An arginine on one of the target's helices is the landmark of this site, with a long loop on one side of it and, on the other, a second helix carrying two glutamates. The target is the damage-inducible protein DinB from Chloroflexota, or possibly one domain of it, and the binder is a 63-residue minibinder.

Target sequence: MTAPDTLTTLLRHHVWANTKLIAFCTTLSDEQLDSTAIGTFGSIRQTLQHMVTSERSYFSRISTGLSPVRARDMPLLTIAEMVESAQITGAGLLEWADKLQPGEAVPIDWDGEIRQVPKAILYTQALDHAAEHRTQVRAIITGLGIEPPSLDGWDFFEKSA

Starting binder: MATKEELKEAIQTAFYKPDEEAQDEIIELAKELGIEDPDKFVYYVGLADIKDAEELIKKFLGD

Co-folded model of the target and the binder:
Amino acid sequence: MTAPDTLTTLLRHHVWANTKLIAFCTTLSDEQLDSTAIGTFGSIRQTLQHMVTSERSYFSRISTGLSPVRARDMPLLTIAEMVESAQITGAGLLEWADKLQPGEAVPIDWDGEIRQVPKAILYTQALDHAAEHRTQVRAIITGLGIEPPSLDGWDFFEKSA
Amino acid sequence: MATKEELKEAIQTAFYKPDEEAQDEIIELAKELGIEDPDKFVYYVGLADIKDAEELIKKFLGD
């Protein structure tokens, strides 16, 4: 494919927005990273780690059809390691988007029932899940009196032009 | 004594069958090779195409 289609453009924004926000959070103190707000998932730190670990699972399902190998105990990631995680899985989502065939699905076990889940739904979940949590993190940052980074499609267009 | 090749092979096997036995083998081989944080190592194993296993092993051993 010589020009980006819509999915590729959405994924490029997704990777850029995640990377920009997580990298911004490297400037926050531990106290700021542990801040919460009513109606959000958890602290900035907890929400960022949830974002990158969830994408790890979505990407593994897309690329292998299986959950990723699991650590015995989920490690505590530094914010820098979360940036690395997001960049790796983001690049993978982009690479596999070029390989996506119409109607491709993967089996997912739901309480002993195998369901065929379209890869399109996994991409949808990856984009939607991250957008929701990025908004929650930005809200907590705002509550700290800090201006969060702009992550919208217009800023993405200006950066990529 | 664990070798880098044994760990690489265990990673490749787990890529196609990520059950508890495969995950435990990776952790034990990583420990024997001196990887300080095996759970973090496994986190990174699950991020990418496993064809890069050799580079990942080098990263965590400091080579």

Every structure and outcome here comes from computational prediction, with no assay behind it.

The landmark is target R56. The binder's third helix lies against it, presenting V42, Y43 and L47, while the binder's second helix meets the target loop around V69 to R72. Binder K40, Y44 and K59 face the target glutamates E81 and E84. Each step edits the best design so far and is compared with it.

## Step 1: Q23D

Introduce Q23D and what you get is a predicted improvement in binding. On the binder's second helix, aspartate does what glutamine did, resting against target V69 and R70 and hydrogen bonding to the R70 backbone. Binder I27 gains contact with target A71, while binder P18 leaves target V69. A negative charge may suit this arginine-rich loop, but the contacts offer no clear explanation. We keep the edit.

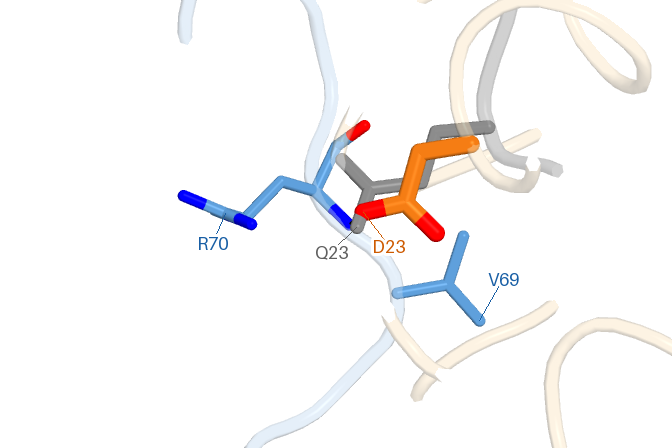
Q23D beside target V69 and R70, with the old side chain gray, the new one orange and the target's residues blue. Dashes in these pictures mark polar contacts in a single prediction; only those that persist from model to model count as bonds in the text.

## Step 2: Y44F

Introduced into this binder, Y44F is a neutral change for predicted binding. Removing the hydroxyl costs the hydrogen bond to target E84, but the ring still lies against that residue and now meets target E81 too. The hydrogen bond thus looks dispensable. Y44 stays.

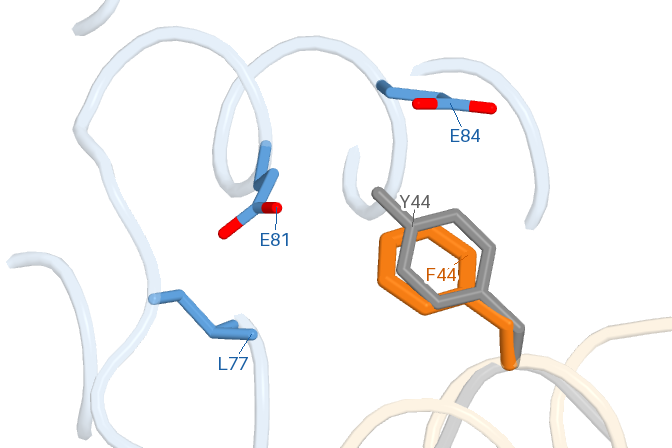
Y44F with target L77, E81 and E84.

## Step 3: Y16K and K59R

With Y16K and K59R, the best design so far is expected to be outperformed. Y16, on the first helix, has no stable target contact, and lysine only grazes target L66. On the fourth helix, arginine preserves lysine's salt bridge to target E84. So little changes that the gain is hard to explain or assign. Both edits carry forward.

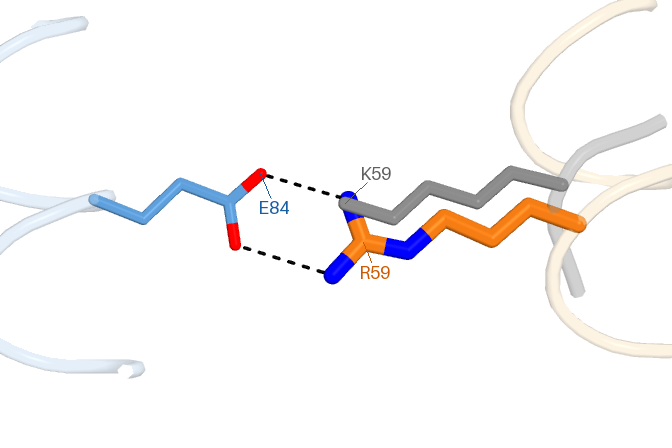
K59R and target E84.

## Step 4: D39E and Y43W

As I read the prediction, D39E with Y43W is a loss for binding. The longer acid at binder position 39 gives up contact with target A71, adds a hydrogen bond to the target D73 backbone, and remains near that residue's negative charge. Tryptophan keeps tyrosine's hydrogen bonds and reaches target V52, but no longer nestles against target S85. The two larger side chains may fit less comfortably here. Neither is kept.

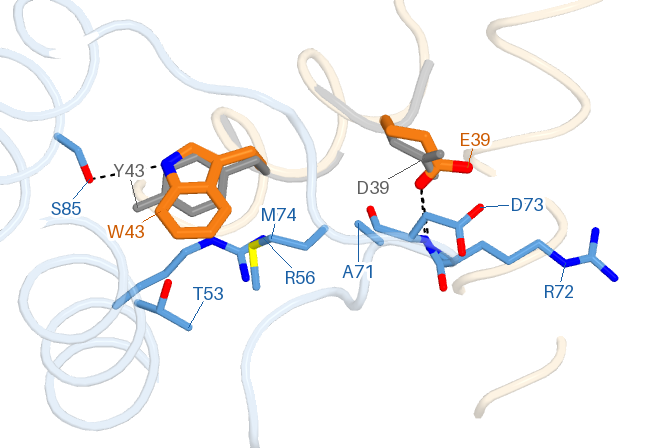
Y43W and D39E among target T53, R56, A71, R72, D73, M74 and S85.

## Step 5: K40R and L47K

The variant with K40R and L47K is predicted to bind far more weakly, and it cannot be placed reliably on the target. Binder K40 had a salt bridge to target E81 and a hydrogen bond to the target L76 backbone. Binder L47 sat against target R56, S85 and I88. Lysine there would put a positive charge in a greasy niche beside an arginine, a plausible cause, though K40R may contribute. We discard both.

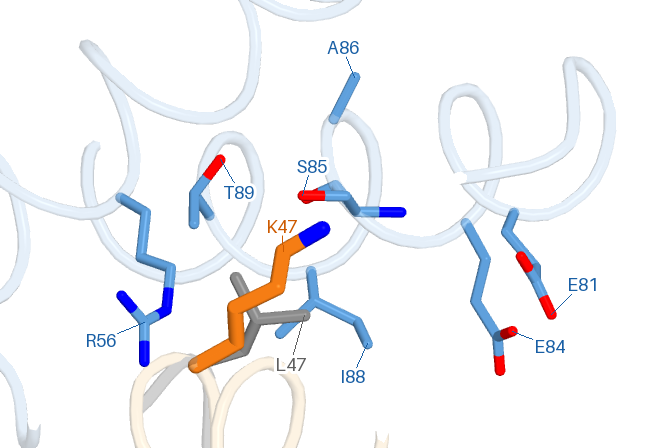
L47K, laid onto the earlier design's pose, with target R56, E81, E84, S85, A86, I88 and T89.

## Step 6: K31R and G46F

Make K31R and G46F, and the prediction is a steep decline in binding. K31 lay near the like charge of target R72, and its replacement has no lasting contact. G46, on the third helix, skimmed target R56 and P68, while phenylalanine only skims R56. Binder D23 also loses its hold on target R70. Perhaps a ring where glycine had no side chain pushes the binder off the loop. Both are dropped.

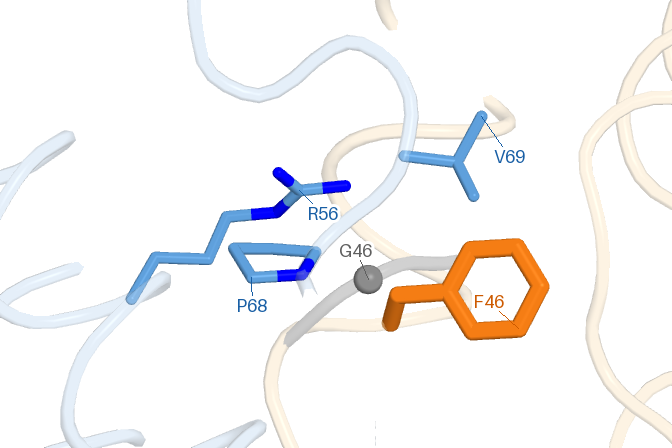
G46F near target R56, P68 and V69.

## Step 7: K16R and K40Q

In this binder, K16R with K40Q is a major setback for modelled binding, leaving no trustworthy docked structure. K16 only grazed target L66, whereas K40 paired with target E81, which neutral glutamine cannot do through charge. That makes position 40 the likelier culprit, although neither edit is tested alone. Both lysines stay.

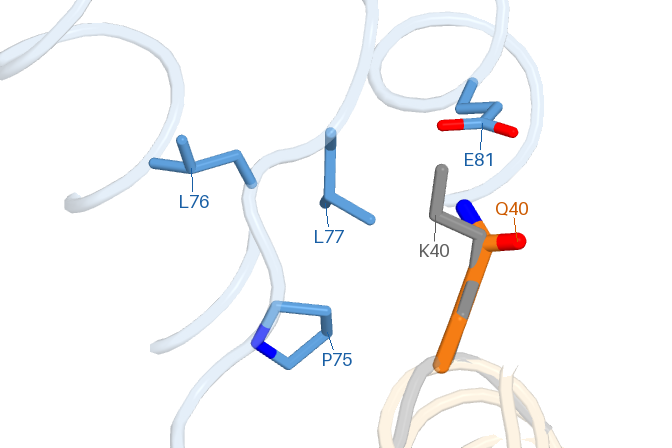
K40Q, laid onto the earlier design's pose, with target P75, L76, L77 and E81.

## Step 8: D24M and L47I

If D24M and L47I go ahead, the best design so far remains by far the better predicted binder. The variant's placement is uncertain, so we reason from the old contacts. Methionine cannot replace D24's salt bridge to target R72. Isoleucine is as greasy as leucine but branches nearer the backbone, which may spoil the fit against target R56, S85 and I88. Neither edit survives.

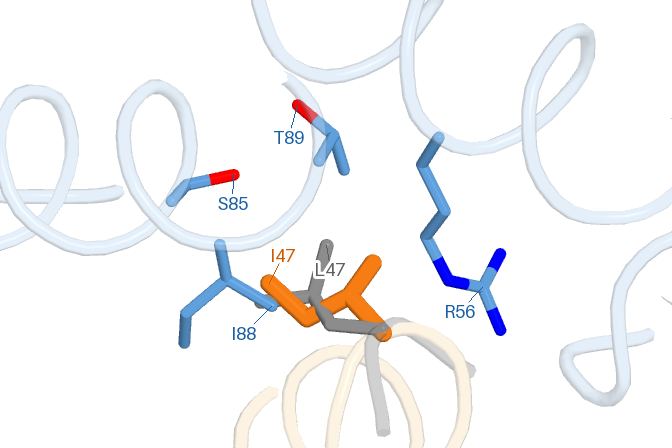
L47I with target R56, S85, I88 and T89.

## Step 9: Y44K and L47M

The way I see the prediction, Y44K with L47M is a heavy loss for binding, again without a dependable pose. Lysine might pair with target E84, but it removes the ring that rested there, and methionine trades leucine's branched tip for a flexible chain. Charged, branched and flexible replacements for L47 have all fared badly, suggesting that its shape matters, though each came with another edit. We keep Y44 and L47.

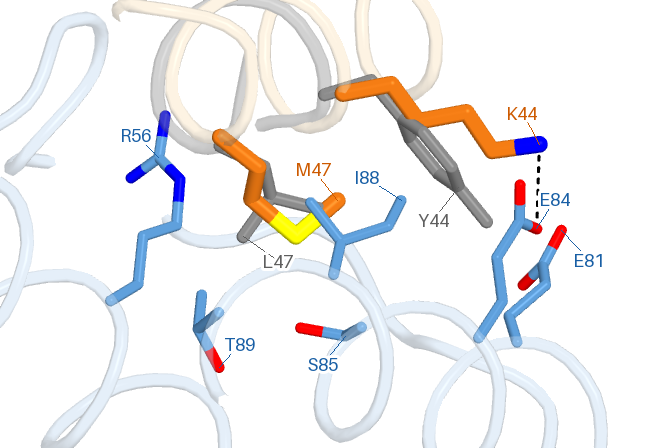
L47M and Y44K with target R56, E81, E84, S85, I88 and T89.

## Step 10: V42S and Y43F

The V42S and Y43F variant is expected to show much weaker binding. Valine lay against target V69, R70 and A71, with a backbone hydrogen bond to target R56; small, polar serine merely brushes R56 and R70. Phenylalanine keeps tyrosine's packing but cannot hydrogen bond to target S85. Binder D23 and D39 also lose backbone hydrogen bonds to the target loop. Either substitution could be loosening the central grip, and both are set aside.

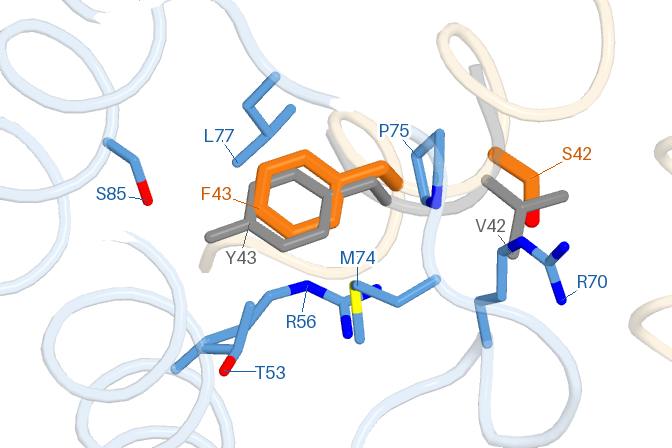
Y43F and V42S among target T53, R56, R70, M74, P75, L77 and S85.

## Step 11: F15H and D23A

Introduce F15H and D23A, and predicted binding improves. Phenylalanine rested against target T64 and V69, while histidine only brushes target L66 and V69. Alanine surrenders the hydrogen bond and salt bridge that D23 makes with target R70 in the preceding design.

Their neighbors gain, however: binder A14 and P18 settle against target V69, and binder E20 against target R72. Smaller side chains may let the loop seat differently, so judge an edit by the whole interface. Both carry forward, with the credit undivided.

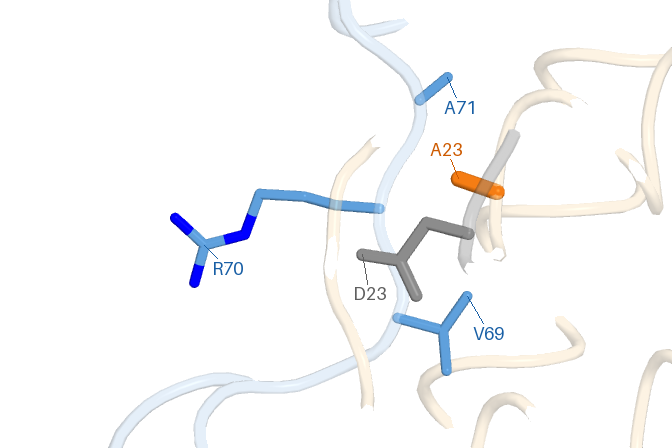
D23A beside target V69, R70 and A71.

## Step 12: R59K

Put into this binder, R59K is predicted to be neutral for binding. Either side chain forms the salt bridge to target E84, and new contacts from binder A48 and D49 to target F59 bring no evident benefit. This reversal hints that Y16K mattered more in step 3, though the background has since changed. Binder R59 stays.

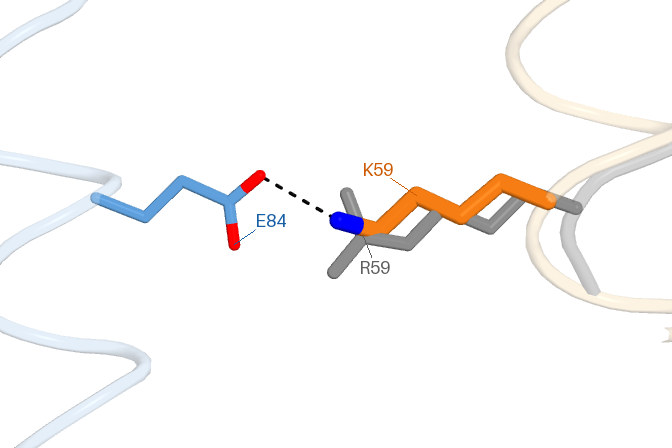
R59K and target E84.

## Step 13: Y44F and D52M

With Y44F and D52M, the best design so far is expected to remain the better binder. Phenylalanine again swaps the hydrogen bond to target E84 for contact with target E81. D52, on the fourth helix, had no regular partner, and methionine reaches target I88. That added hydrophobic contact looks attractive, so the contacts do not explain the decline. Neither edit is kept.

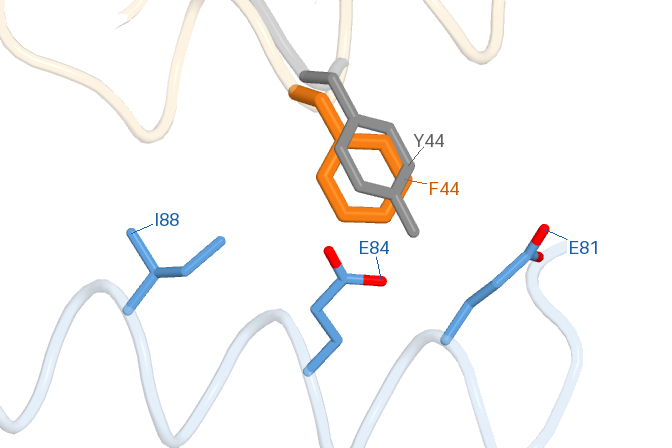
Y44F with target E81, E84 and I88.

## Step 14: Y44F

By my reading of the prediction, Y44F alone is a non-event for binding. The ring lies against target E81 and E84 without the hydrogen bond, as in step 2. Because the background matches step 13, the loss there points to D52M, alone or in combination. We retain Y44.

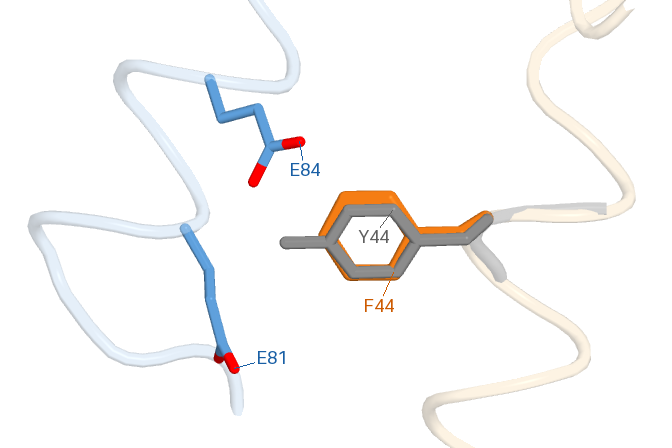
Y44F against target E81 and E84.

## Step 15: D39N and D49K

The D39N and D49K variant is predicted to bind more weakly. Asparagine keeps contact with target A71, adds target P75 and hydrogen bonds to the target D73 backbone. Lysine, at a previously unengaged binder loop position, forms a salt bridge to target E95. Yet binder P18 loses target L66 and V69, which may outweigh these additions. We drop both edits.

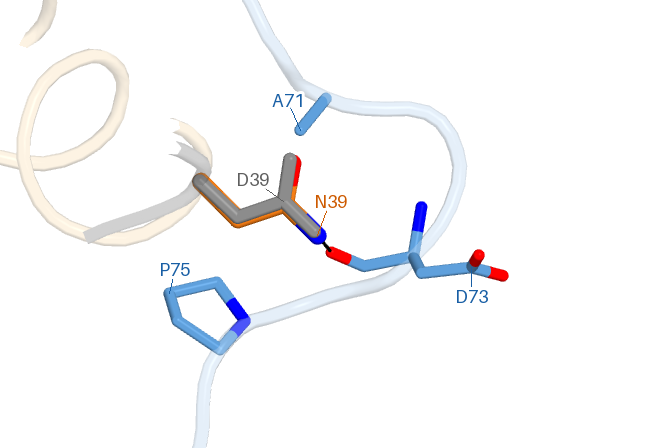
D39N with target A71, D73 and P75.

## Step 16: D39E and Y43W

Introduce D39E and Y43W now, and there is no real shift in predicted binding. Unlike in step 4, glutamate holds on to target A71, and tryptophan stays against target S85 while adding target V52 and P75. This may be why the same pair is tolerated here: an edit's effect depends on its background. With no gain, D39 and Y43 remain.

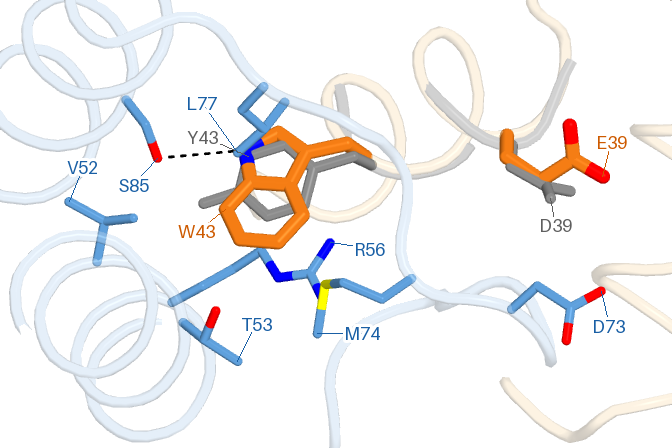
Y43W and D39E among target V52, T53, R56, D73, M74, L77 and S85.

## Step 17: P18Q and I26L

Together, P18Q and I26L are a setback for computed binding. Glutamine hydrogen bonds to target S60, T64 and the S67 backbone, but gives up proline's contact with target V69. Position 26 only grazes V69 with either side chain. Losing proline's rigidity and nonpolar contact may cost more than the new bonds return, though I26L could share the blame. Neither is kept.

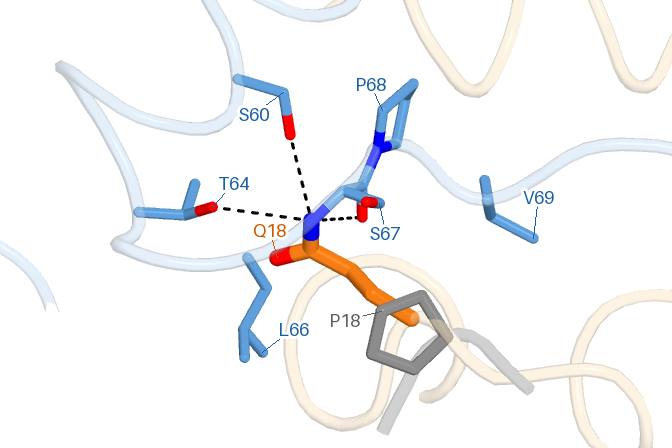
P18Q with target S60, T64, L66, S67, P68 and V69.

## What the target asks of a binder

The best design overall comes from step 11 and differs from the start by F15H, Y16K, Q23A and K59R. It is predicted to bind far better than the start, with a confidently modelled interface.

Final binder: MATKEELKEAIQTAHKKPDEEAADEIIELAKELGIEDPDKFVYYVGLADIKDAEELIKRFLGD

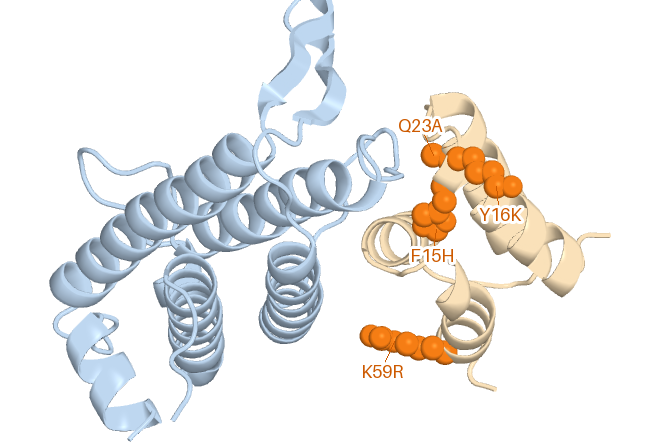
The whole final complex, with the target pale blue, the binder pale orange and the side chains that differ from the start as orange spheres.

The predictions favor keeping the binder's third helix as the anchor, although most evidence comes from paired edits. They favor valine at 42 against the target loop, an aromatic at 43 that can hydrogen bond to target S85, and leucine at 47 against target R56, S85 and I88. Position 46 appears best left as glycine.

Around that core, they favor charges on the binder that complement the target: K40 for target E81, lysine or arginine at 59 for target E84, and E20 and D24 for target R72. Tyrosine or phenylalanine serves at binder position 44. Near target V69, compact nonpolar residues such as binder A14, P18 and A23 do well.

The predictions argue against crowding position 46, stripping the charges at 24 or 40, or replacing L47 even conservatively. They also warn against chasing extra hydrogen bonds and salt bridges at the rim when the price is contact with the target loop.